# Tuning an antibody Fv against a Bacteroides DUF4279 protein

The starting design is an antibody Fv whose loops rest on helices and strands of its target, a DUF4279 domain-containing protein from Bacteroides.

Target: MGFFNFGNNSKAEIQSCALKISTGIGQIEQEYASSNGQVTPMVRGLASVLQNEVRTLERLLKPNGRTDYNLYNSITVKWYDGSEIPLQLFTARLNNEAKGVLIQTGIDIGIWL

Starting design: VH: QVQLQESGPGLVKPSETLSLTCTVSGFTGIFQLIHWVRQAPGKGLEWLGVIYGSGGADYNTPFTSRLTISVDTSKNQFSLKLSSVTAADTAVYYCAREKRNALAHWGQGTLVTVSS VL: EIVLTQSPDFQSVTPKEKVTITCRASQSVLKSLHWYQQKPDQSPKLLIKHASTLQSGIPSRFSGSGSGTDFTLTINSLEAEDAATYYCQQASQYPFTFGQGTKLEIK

In silico complex, binder last:
């Protein structure tokens, strides 16, 4: 049962995905700063991974094309400073970090969450 | 030790733009979440918005057309501009740094009076 | 927008008495509810974060409880220095909002 579970919106999967997203944003901003604002191959690779994780999070939140609001409203996730924040706040911040990454890199990682 | 200091003109004429700067010292991380909060004399706290180190911002709904929050990362300075001010915008303006979801560090605040 | 309603708006209290301030949210904020103290002509000071976590340097007479929509700040033995205005603030979603404040005075 554990290896085949379509449409499962487990809390642990969402929390793991959110942590990867937080980490990815941090890595992109650190690399961008250390390269004096240049879009290096490393930045592009990190942005591609971030796009995939954002897409994965959206899928986890909308298992049948609709948001599971009971799950969405009850979960906390880790922000990159280690704090636990509500998922609603995380998604609002993710949308703004996507805007920032787009401005900095010209790479669109944004999808609606 | 993180310190925040607001600066800017204490007097602004109606219809003009209020412009403030928040200088942050004692922390240089790229993931600063700086909030602006104001308090009219004798009134409660009103959240204005937040700026991310990346330059993105979120604003309180009544201010979306008049308020711009920006950052100069080279100077670790955060700016607030509020256009078309009226007497209702007279307040003490605070910048505050978020740590672990709460507003943990506050500047001393600066009073801005809107008067002819 | 999440509206926070504090009770009472004002209370005059005898030293060493127990003080209870409530904050009710118009919808669940989980545990993302913080309490601030503001003395006259001073900046707000974080007392309690996440409903119940007492901040470093804050006296143990302060405590917080609650989750979801109903929250309480308690001062178990009020001291003269506790005369201030107290605010709850939700940080579960934007816009962040504050309660209207509770002013405590010492008799």
């Amino acid at each position: 049962m554990g290896f085949f579970n379509f449409g499962n919106n487990s809390k642990a999967e969402i929390q793991s995905c959110a942590l990867k997203i937080s980490t990815g944003i941090g890595q992109i901003e650190q690399e961008y700063a250390s390269s004096n604002g240049q879009v290096t191959p490393m930045v592009r690779g990190l942005a591609s991974v971030l796009q995939n994780e954002v897409r994965t999070l959206e899928r986890l939140l909308k298992p049948n094309g609709r948001t599971d609001y009971n799950l969405y409203n009850s979960i906390t996730v880790k922000w990159y400073d280690g704090s636990e924040i509500p998922l609603q706040l995380f998604t609002a911040r993710l949308n703004n970090e996507a805007k920032g990454v787009l401005i900095q890199t010209g790479i669109d990682i944004g999808i609606w969450l | 030790q993180v310190q925040l200091q607001e600066s800017g003109p204490g007097l602004v004429k109606p219809s003009e733009t209020l412009s403030l700067t928040c200088t942050v010292s004692g922390f240089t991380g790229i993931f600063q979440l700086i909030h602006w909060v104001r308090q009219a004399p004798g009134k409660g706290l009103e959240w204005l918005g937040v700026i991310y180190g990346s330059g993105g911002a979120d604003y309180n709904t009544p201010f979306t057309s008049r308020l711009t929050i920006s950052v100069d990362t080279s100077k670790n300075q955060f700016s607030l501009k509020l256009s078309s001010v009226t007497a209702a915008d007279t307040a003490v303006y605070y910048c505050a740094r978020e740590k672990r979801n709460a507003l943990a560090h506050w500047g001393q605040g600066t009073l801005v009076t809107v008067s002819s | 927008e999440i509206v926070l309603t504090q009770s009472p708006d004002f209370q005059s209290v005898t030293p060493k008495e127990k003080v209870t301030i409530t904050c009710r949210a118009s919808q669940s904020v989980l545990k993302s509810l913080h309490w601030y103290q503001q003395k006259p002509d001073q900046s707000p000071k974080l007392l309690i974060k996440h409903a119940s976590t007492l901040q470093s340097g804050i006296p143990s007479r302060f405590s917080g409880s609650g989750s979801g929509t109903d929250f309480t700040l308690t001062i178990n033995s009020l001291e003269a220095e506790d005369a201030a205005t107290y605010y709850c603030q939700q940080a579960s979603q934007y816009p962040f909002t504050f309660g209207q404040g509770t002013k405590l005075e010492i008799k």

Every structure and binding effect here is computed rather than observed. Numbering is sequential along each chain.

Heavy-chain E98 forms a salt bridge with target R93, against which heavy-chain Y52 and light-chain Y94 also pack. Heavy-chain I30 and F31 lie against target E29, while light-chain L30, S32 and S92 surround target P86. Each candidate is compared with the reference, the best design so far.

## Light-chain Y94Q

Light-chain Y94 covers target L89, A92 and R93 and hydrogen-bonds to that arginine. Should the binder carry Y94Q, its predicted affinity will fall. Glutamine retains only target L89, and light-chain S92 loses its packing against target P86. The broad aromatic ring probably suits this helix face better.

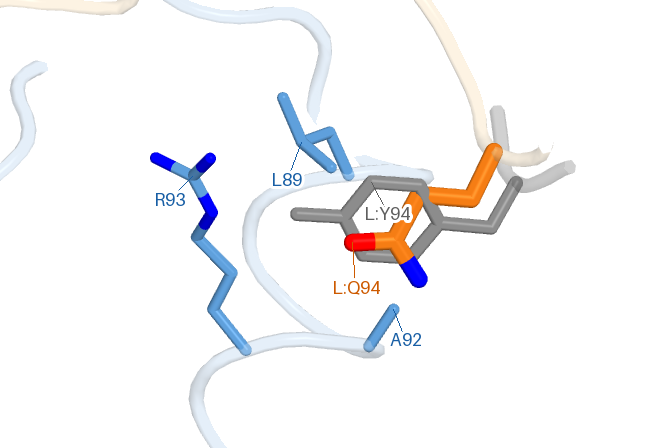
Light-chain Y94Q, with the old side chain gray, the new one orange and target L89, A92 and R93 blue. Only one of the repeated predictions is pictured each time, with dashes for its possible hydrogen bonds; the text follows the consensus of the predictions, so the two can differ.

## Light-chain L30G and S92N

Light-chain L30 touches target S74 and P86, and light-chain S92 shares that proline. In the prediction, this variant seems to bind far less strongly than the reference. No reliable pose emerges. Losing the leucine's nonpolar bulk may matter, but the mutations' effects cannot be separated.

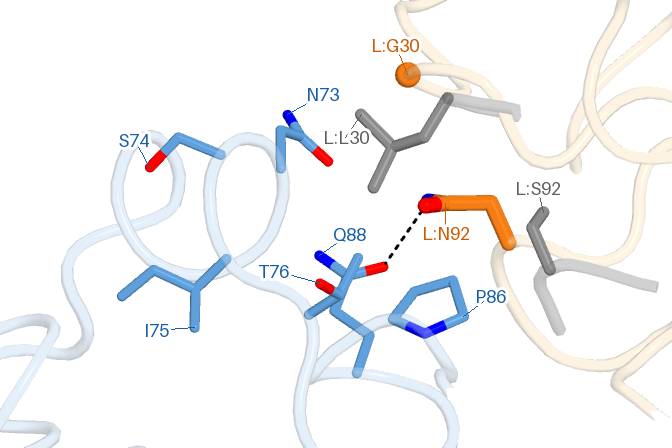
Light-chain L30G and S92N near target S74, P86 and Q88.

## Heavy-chain Q32R and K99E

Heavy-chain Q32 has no lasting target contact, and heavy-chain K99 only grazes target D81. The pair is expected to improve binding, and both mutations enter the reference. The new arginine brushes target E29, the glutamate finds no stable partner, and heavy-chain R100 loses its hydrogen bond to the target G82 backbone. Attraction to target E29 may help, though these contacts explain little.

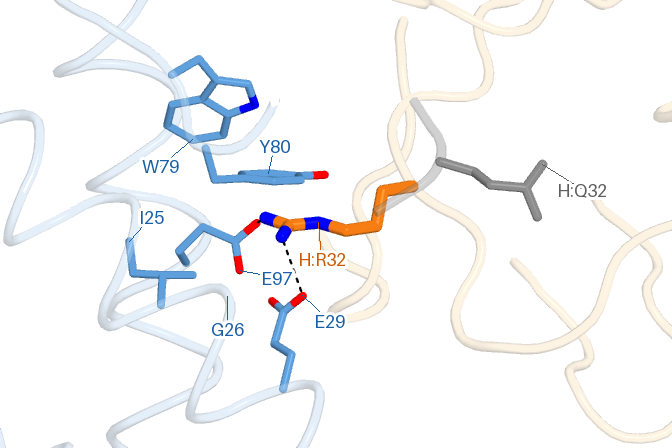
Heavy-chain Q32R near target G26, E29 and Y80.

## Heavy-chain R32M

Heavy-chain R32 only just reaches target E29. As long as R32M is included, the binder is predicted to track the reference closely. Methionine makes no persistent contact, suggesting that the arginine contributes little in this setting. The reference keeps arginine.

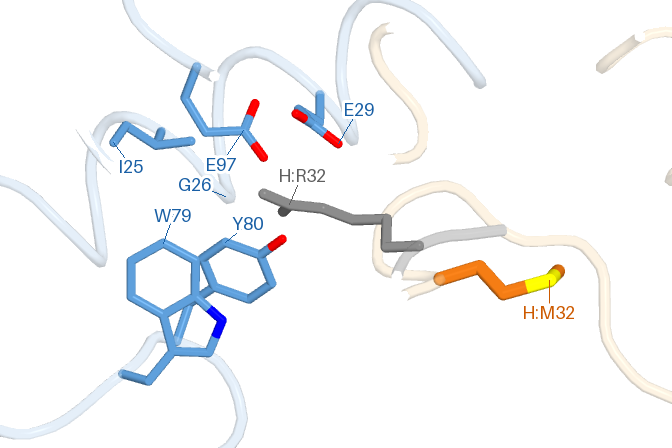
Heavy-chain R32M near target G26, E29 and Y80.

## Light-chain S32K

Light-chain S32 sits against target P86. Should the binder carry S32K, its computed affinity will drop sharply. The complex cannot be placed with confidence. A long, charged side chain plausibly fits poorly where little serine meets the proline ring.

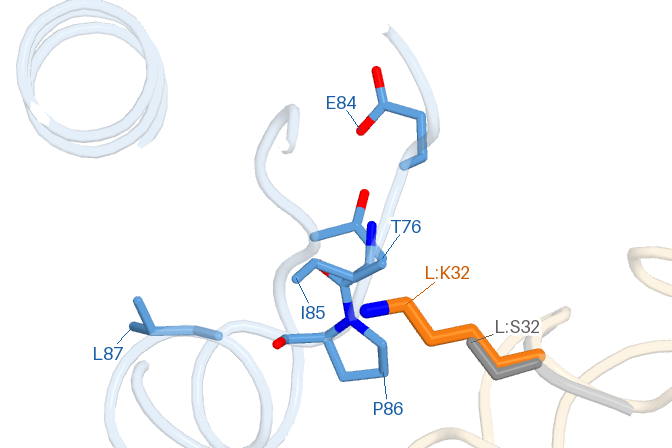
Light-chain S32K, laid onto the earlier design's pose, near target E84, I85 and P86.

## Heavy-chain E98W

Heavy-chain E98 makes the salt bridge to target R93. The E98W variant appears, as modelled, to bind much more weakly than the reference. Its pose is uncertain, but tryptophan removes the complementary charge and adds bulk, and either could be costly.

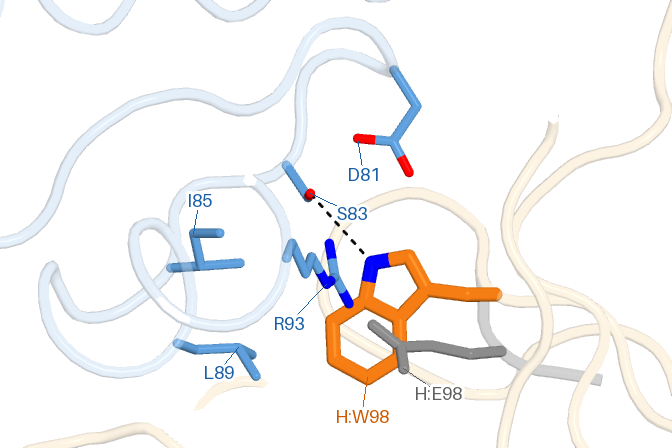
Heavy-chain E98W near target D81, L89 and R93.

## Light-chain L30N and S52N

Light-chain L30 rests on target S74 and P86, whereas light-chain S52 has no regular partner. These mutations are expected to weaken binding greatly. No dependable pose results. Replacing a contacting leucine with a polar residue is the likelier cause, although that mutation is not tested alone.

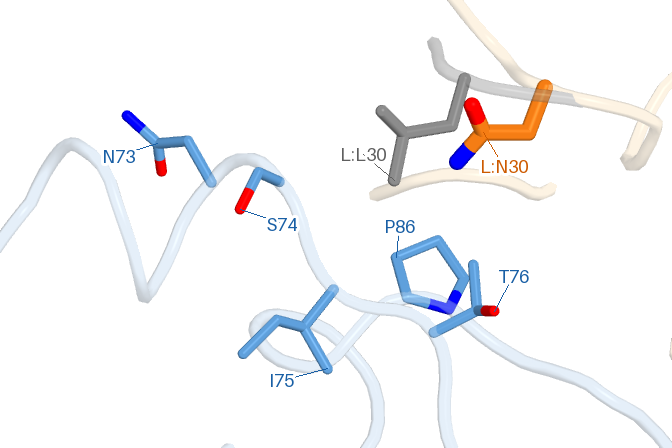
Light-chain L30N near target S74, T76 and P86.

## Heavy-chain R32L and R100K

Heavy-chain R32 skims target E29. Heavy-chain R100 lies against target D81 and S83 and hydrogen-bonds to that aspartate's backbone. With both mutations included, the binder is predicted to outbind the reference, so both are carried forward. Leucine holds no consistent contact, and lysine merely grazes target S83. The contacts do not explain the gain.

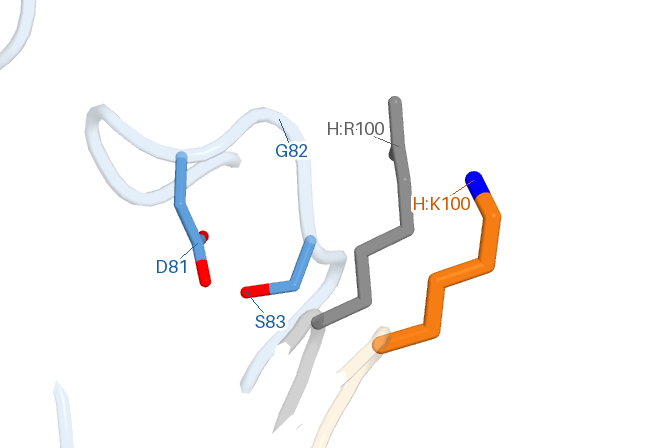
Heavy-chain R100K near target D81, G82 and S83.

## Heavy-chain H35Q and light-chain S92F

Heavy-chain H35 lightly touches target R93, and light-chain S92 now brushes target P86, Q88 and L89. Should the binder carry both mutations, its modelled affinity will fall. Glutamine keeps the light touch and phenylalanine packs against target P86 and Q88, but light-chain L30 loses that proline. Crowding out the leucine may outweigh the loss of a like-charge approach between heavy-chain E98 and target D81.

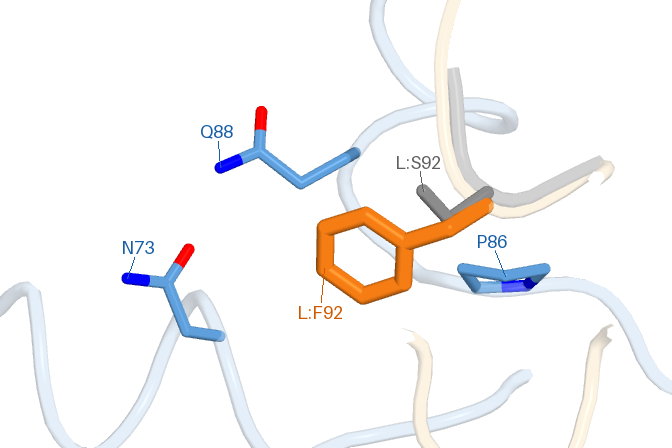
Light-chain S92F near target N73, P86 and Q88.

## Heavy-chain S54Y and light-chain Y94M

Heavy-chain S54 hydrogen-bonds to target E97, and light-chain Y94 spans target L89, A92 and R93. It seems from the prediction that this variant binds less strongly than the reference. The new tyrosine rests on target G100, and methionine keeps only target L89. Both positions lose their hydrogen bonds, so either could be responsible.

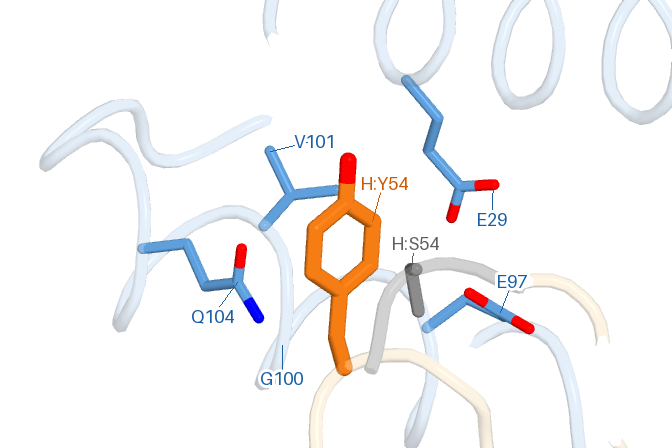
Heavy-chain S54Y near target E97 and G100.

## Heavy-chain D58N and light-chain Y94V

Heavy-chain D58 hydrogen-bonds to target N96, while light-chain Y94 covers the helix and bonds to target R93. The pair is expected to weaken binding. Asparagine preserves its bond, but valine scarcely reaches target L89 and A92 and misses R93. That points, without proof, to the lost tyrosine.

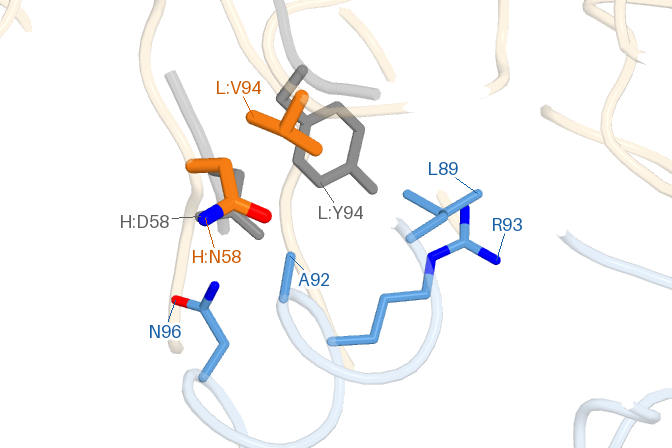
Light-chain Y94V and heavy-chain D58N near target L89, A92, R93 and N96.

## Heavy-chain G53R and light-chain L30I

Heavy-chain G53 grazes target E29, and light-chain L30 contacts target S74 and P86. As long as both mutations are present, predicted binding stays near the reference, which is retained. Arginine finds no lasting partner, and isoleucine meets target T76 and P86. Heavy-chain Y52 gains contact with target E97, while heavy-chain A57 loses its backbone hydrogen bond to target N96. Isoleucine probably preserves leucine's nonpolar role.

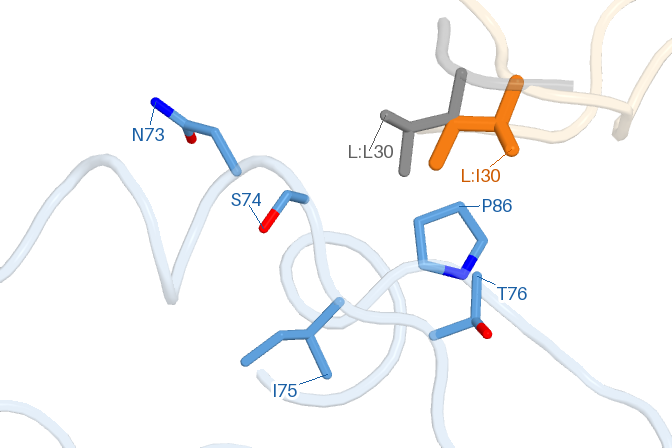
Light-chain L30I near target S74, T76 and P86.

## Heavy-chain Y52L and light-chain S32R

Heavy-chain Y52 leans on target R93 and N96, and light-chain S32 on target P86. Should the binder carry both mutations, its predicted affinity will fall steeply. No trustworthy pose is found. The arginine may repeat the problem of light-chain S32K, though losing the aromatic ring could also hurt.

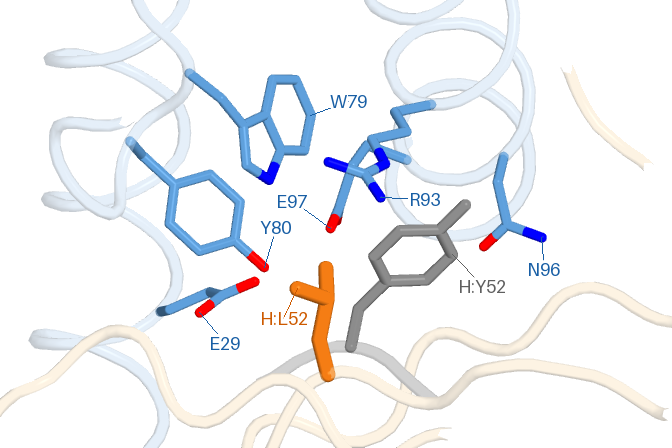
Heavy-chain Y52L, laid onto the earlier design's pose, near target R93 and N96.

## Heavy-chain L32R

Heavy-chain L32 makes no sustained target contact. As modelled, the L32R variant seems to bind more strongly than the reference, and replaces it. Arginine now forms a salt bridge with target E29, hydrogen-bonds to the target G26 backbone and packs against target E29 and Y80. Heavy-chain I30, L33 and S54 gain contacts with target A33, R93 and Y32, respectively. Heavy-chain F31 releases target G26 and Y80, and heavy-chain E98 no longer sits close to target D81.

The arginine's new interactions likely drive the gain. Its earlier contact was marginal, so its value may depend on having lysine at heavy-chain 100.

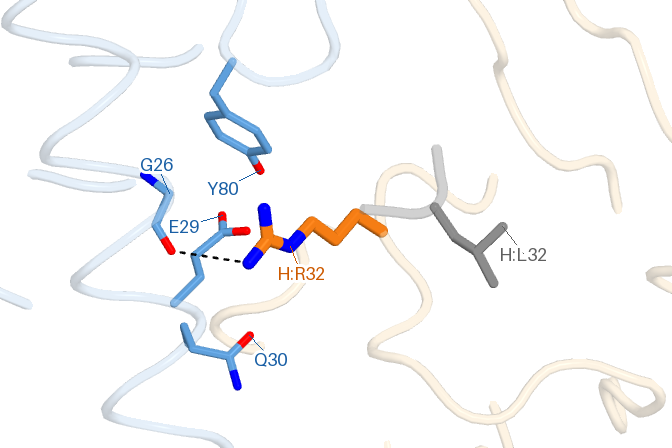
Heavy-chain L32R near target G26, E29 and Y80.

## Light-chain S32V

Light-chain S32 still abuts target P86. S32V is expected to leave binding about as it is, so serine stays. Valine keeps the proline contact, while heavy-chain E98 again approaches the like-charged target D81. Compactness appears to matter more here than serine's hydroxyl.

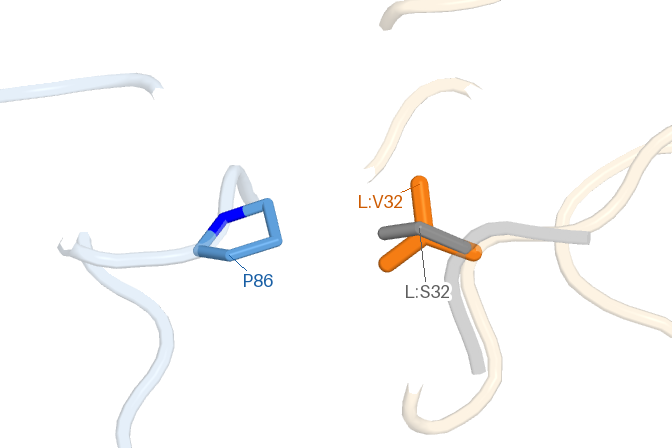
Light-chain S32V beside target P86.

## The final design: heavy-chain Q32R, K99E and R100K

The best design overall is: VH: QVQLQESGPGLVKPSETLSLTCTVSGFTGIFRLIHWVRQAPGKGLEWLGVIYGSGGADYNTPFTSRLTISVDTSKNQFSLKLSSVTAADTAVYYCAREEKNALAHWGQGTLVTVSS VL: EIVLTQSPDFQSVTPKEKVTITCRASQSVLKSLHWYQQKPDQSPKLLIKHASTLQSGIPSRFSGSGSGTDFTLTINSLEAEDAATYYCQQASQYPFTFGQGTKLEIK

It is predicted to bind far better than the start, with a confidently modelled interface. Only heavy-chain R100K separates it from the earlier Q32R/K99E reference, which supports a benefit from that lysine.

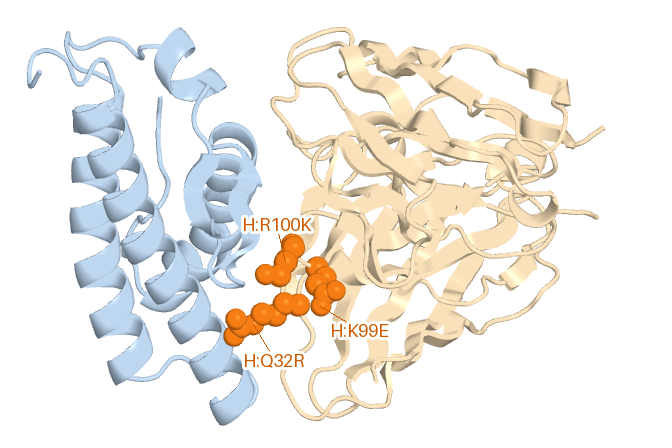
The final complex, with the target pale blue, the binder pale orange and side chains that differ from the start as orange spheres.

## What this target wants

Around target R93, the predictions favor an acidic partner at heavy-chain 98 and tyrosine at light-chain 94, offering both a broad ring and a hydrogen bond. Heavy-chain Y52, S54 and D58 extend this patch to target N96 and E97, although none is tested alone. Opposite target E29, the favored choice is arginine at heavy-chain 32, accompanied by lysine at heavy-chain 100.

Around target P86, the predictions favor compact serine or valine at light-chain 32. Paired mutations also suggest leucine or isoleucine at light-chain 30 and a small residue at light-chain 92. They argue against long, positively charged side chains at light-chain 32, stripping nonpolar cover from the proline, and giving up the salt bridge or tyrosine contacts at target R93.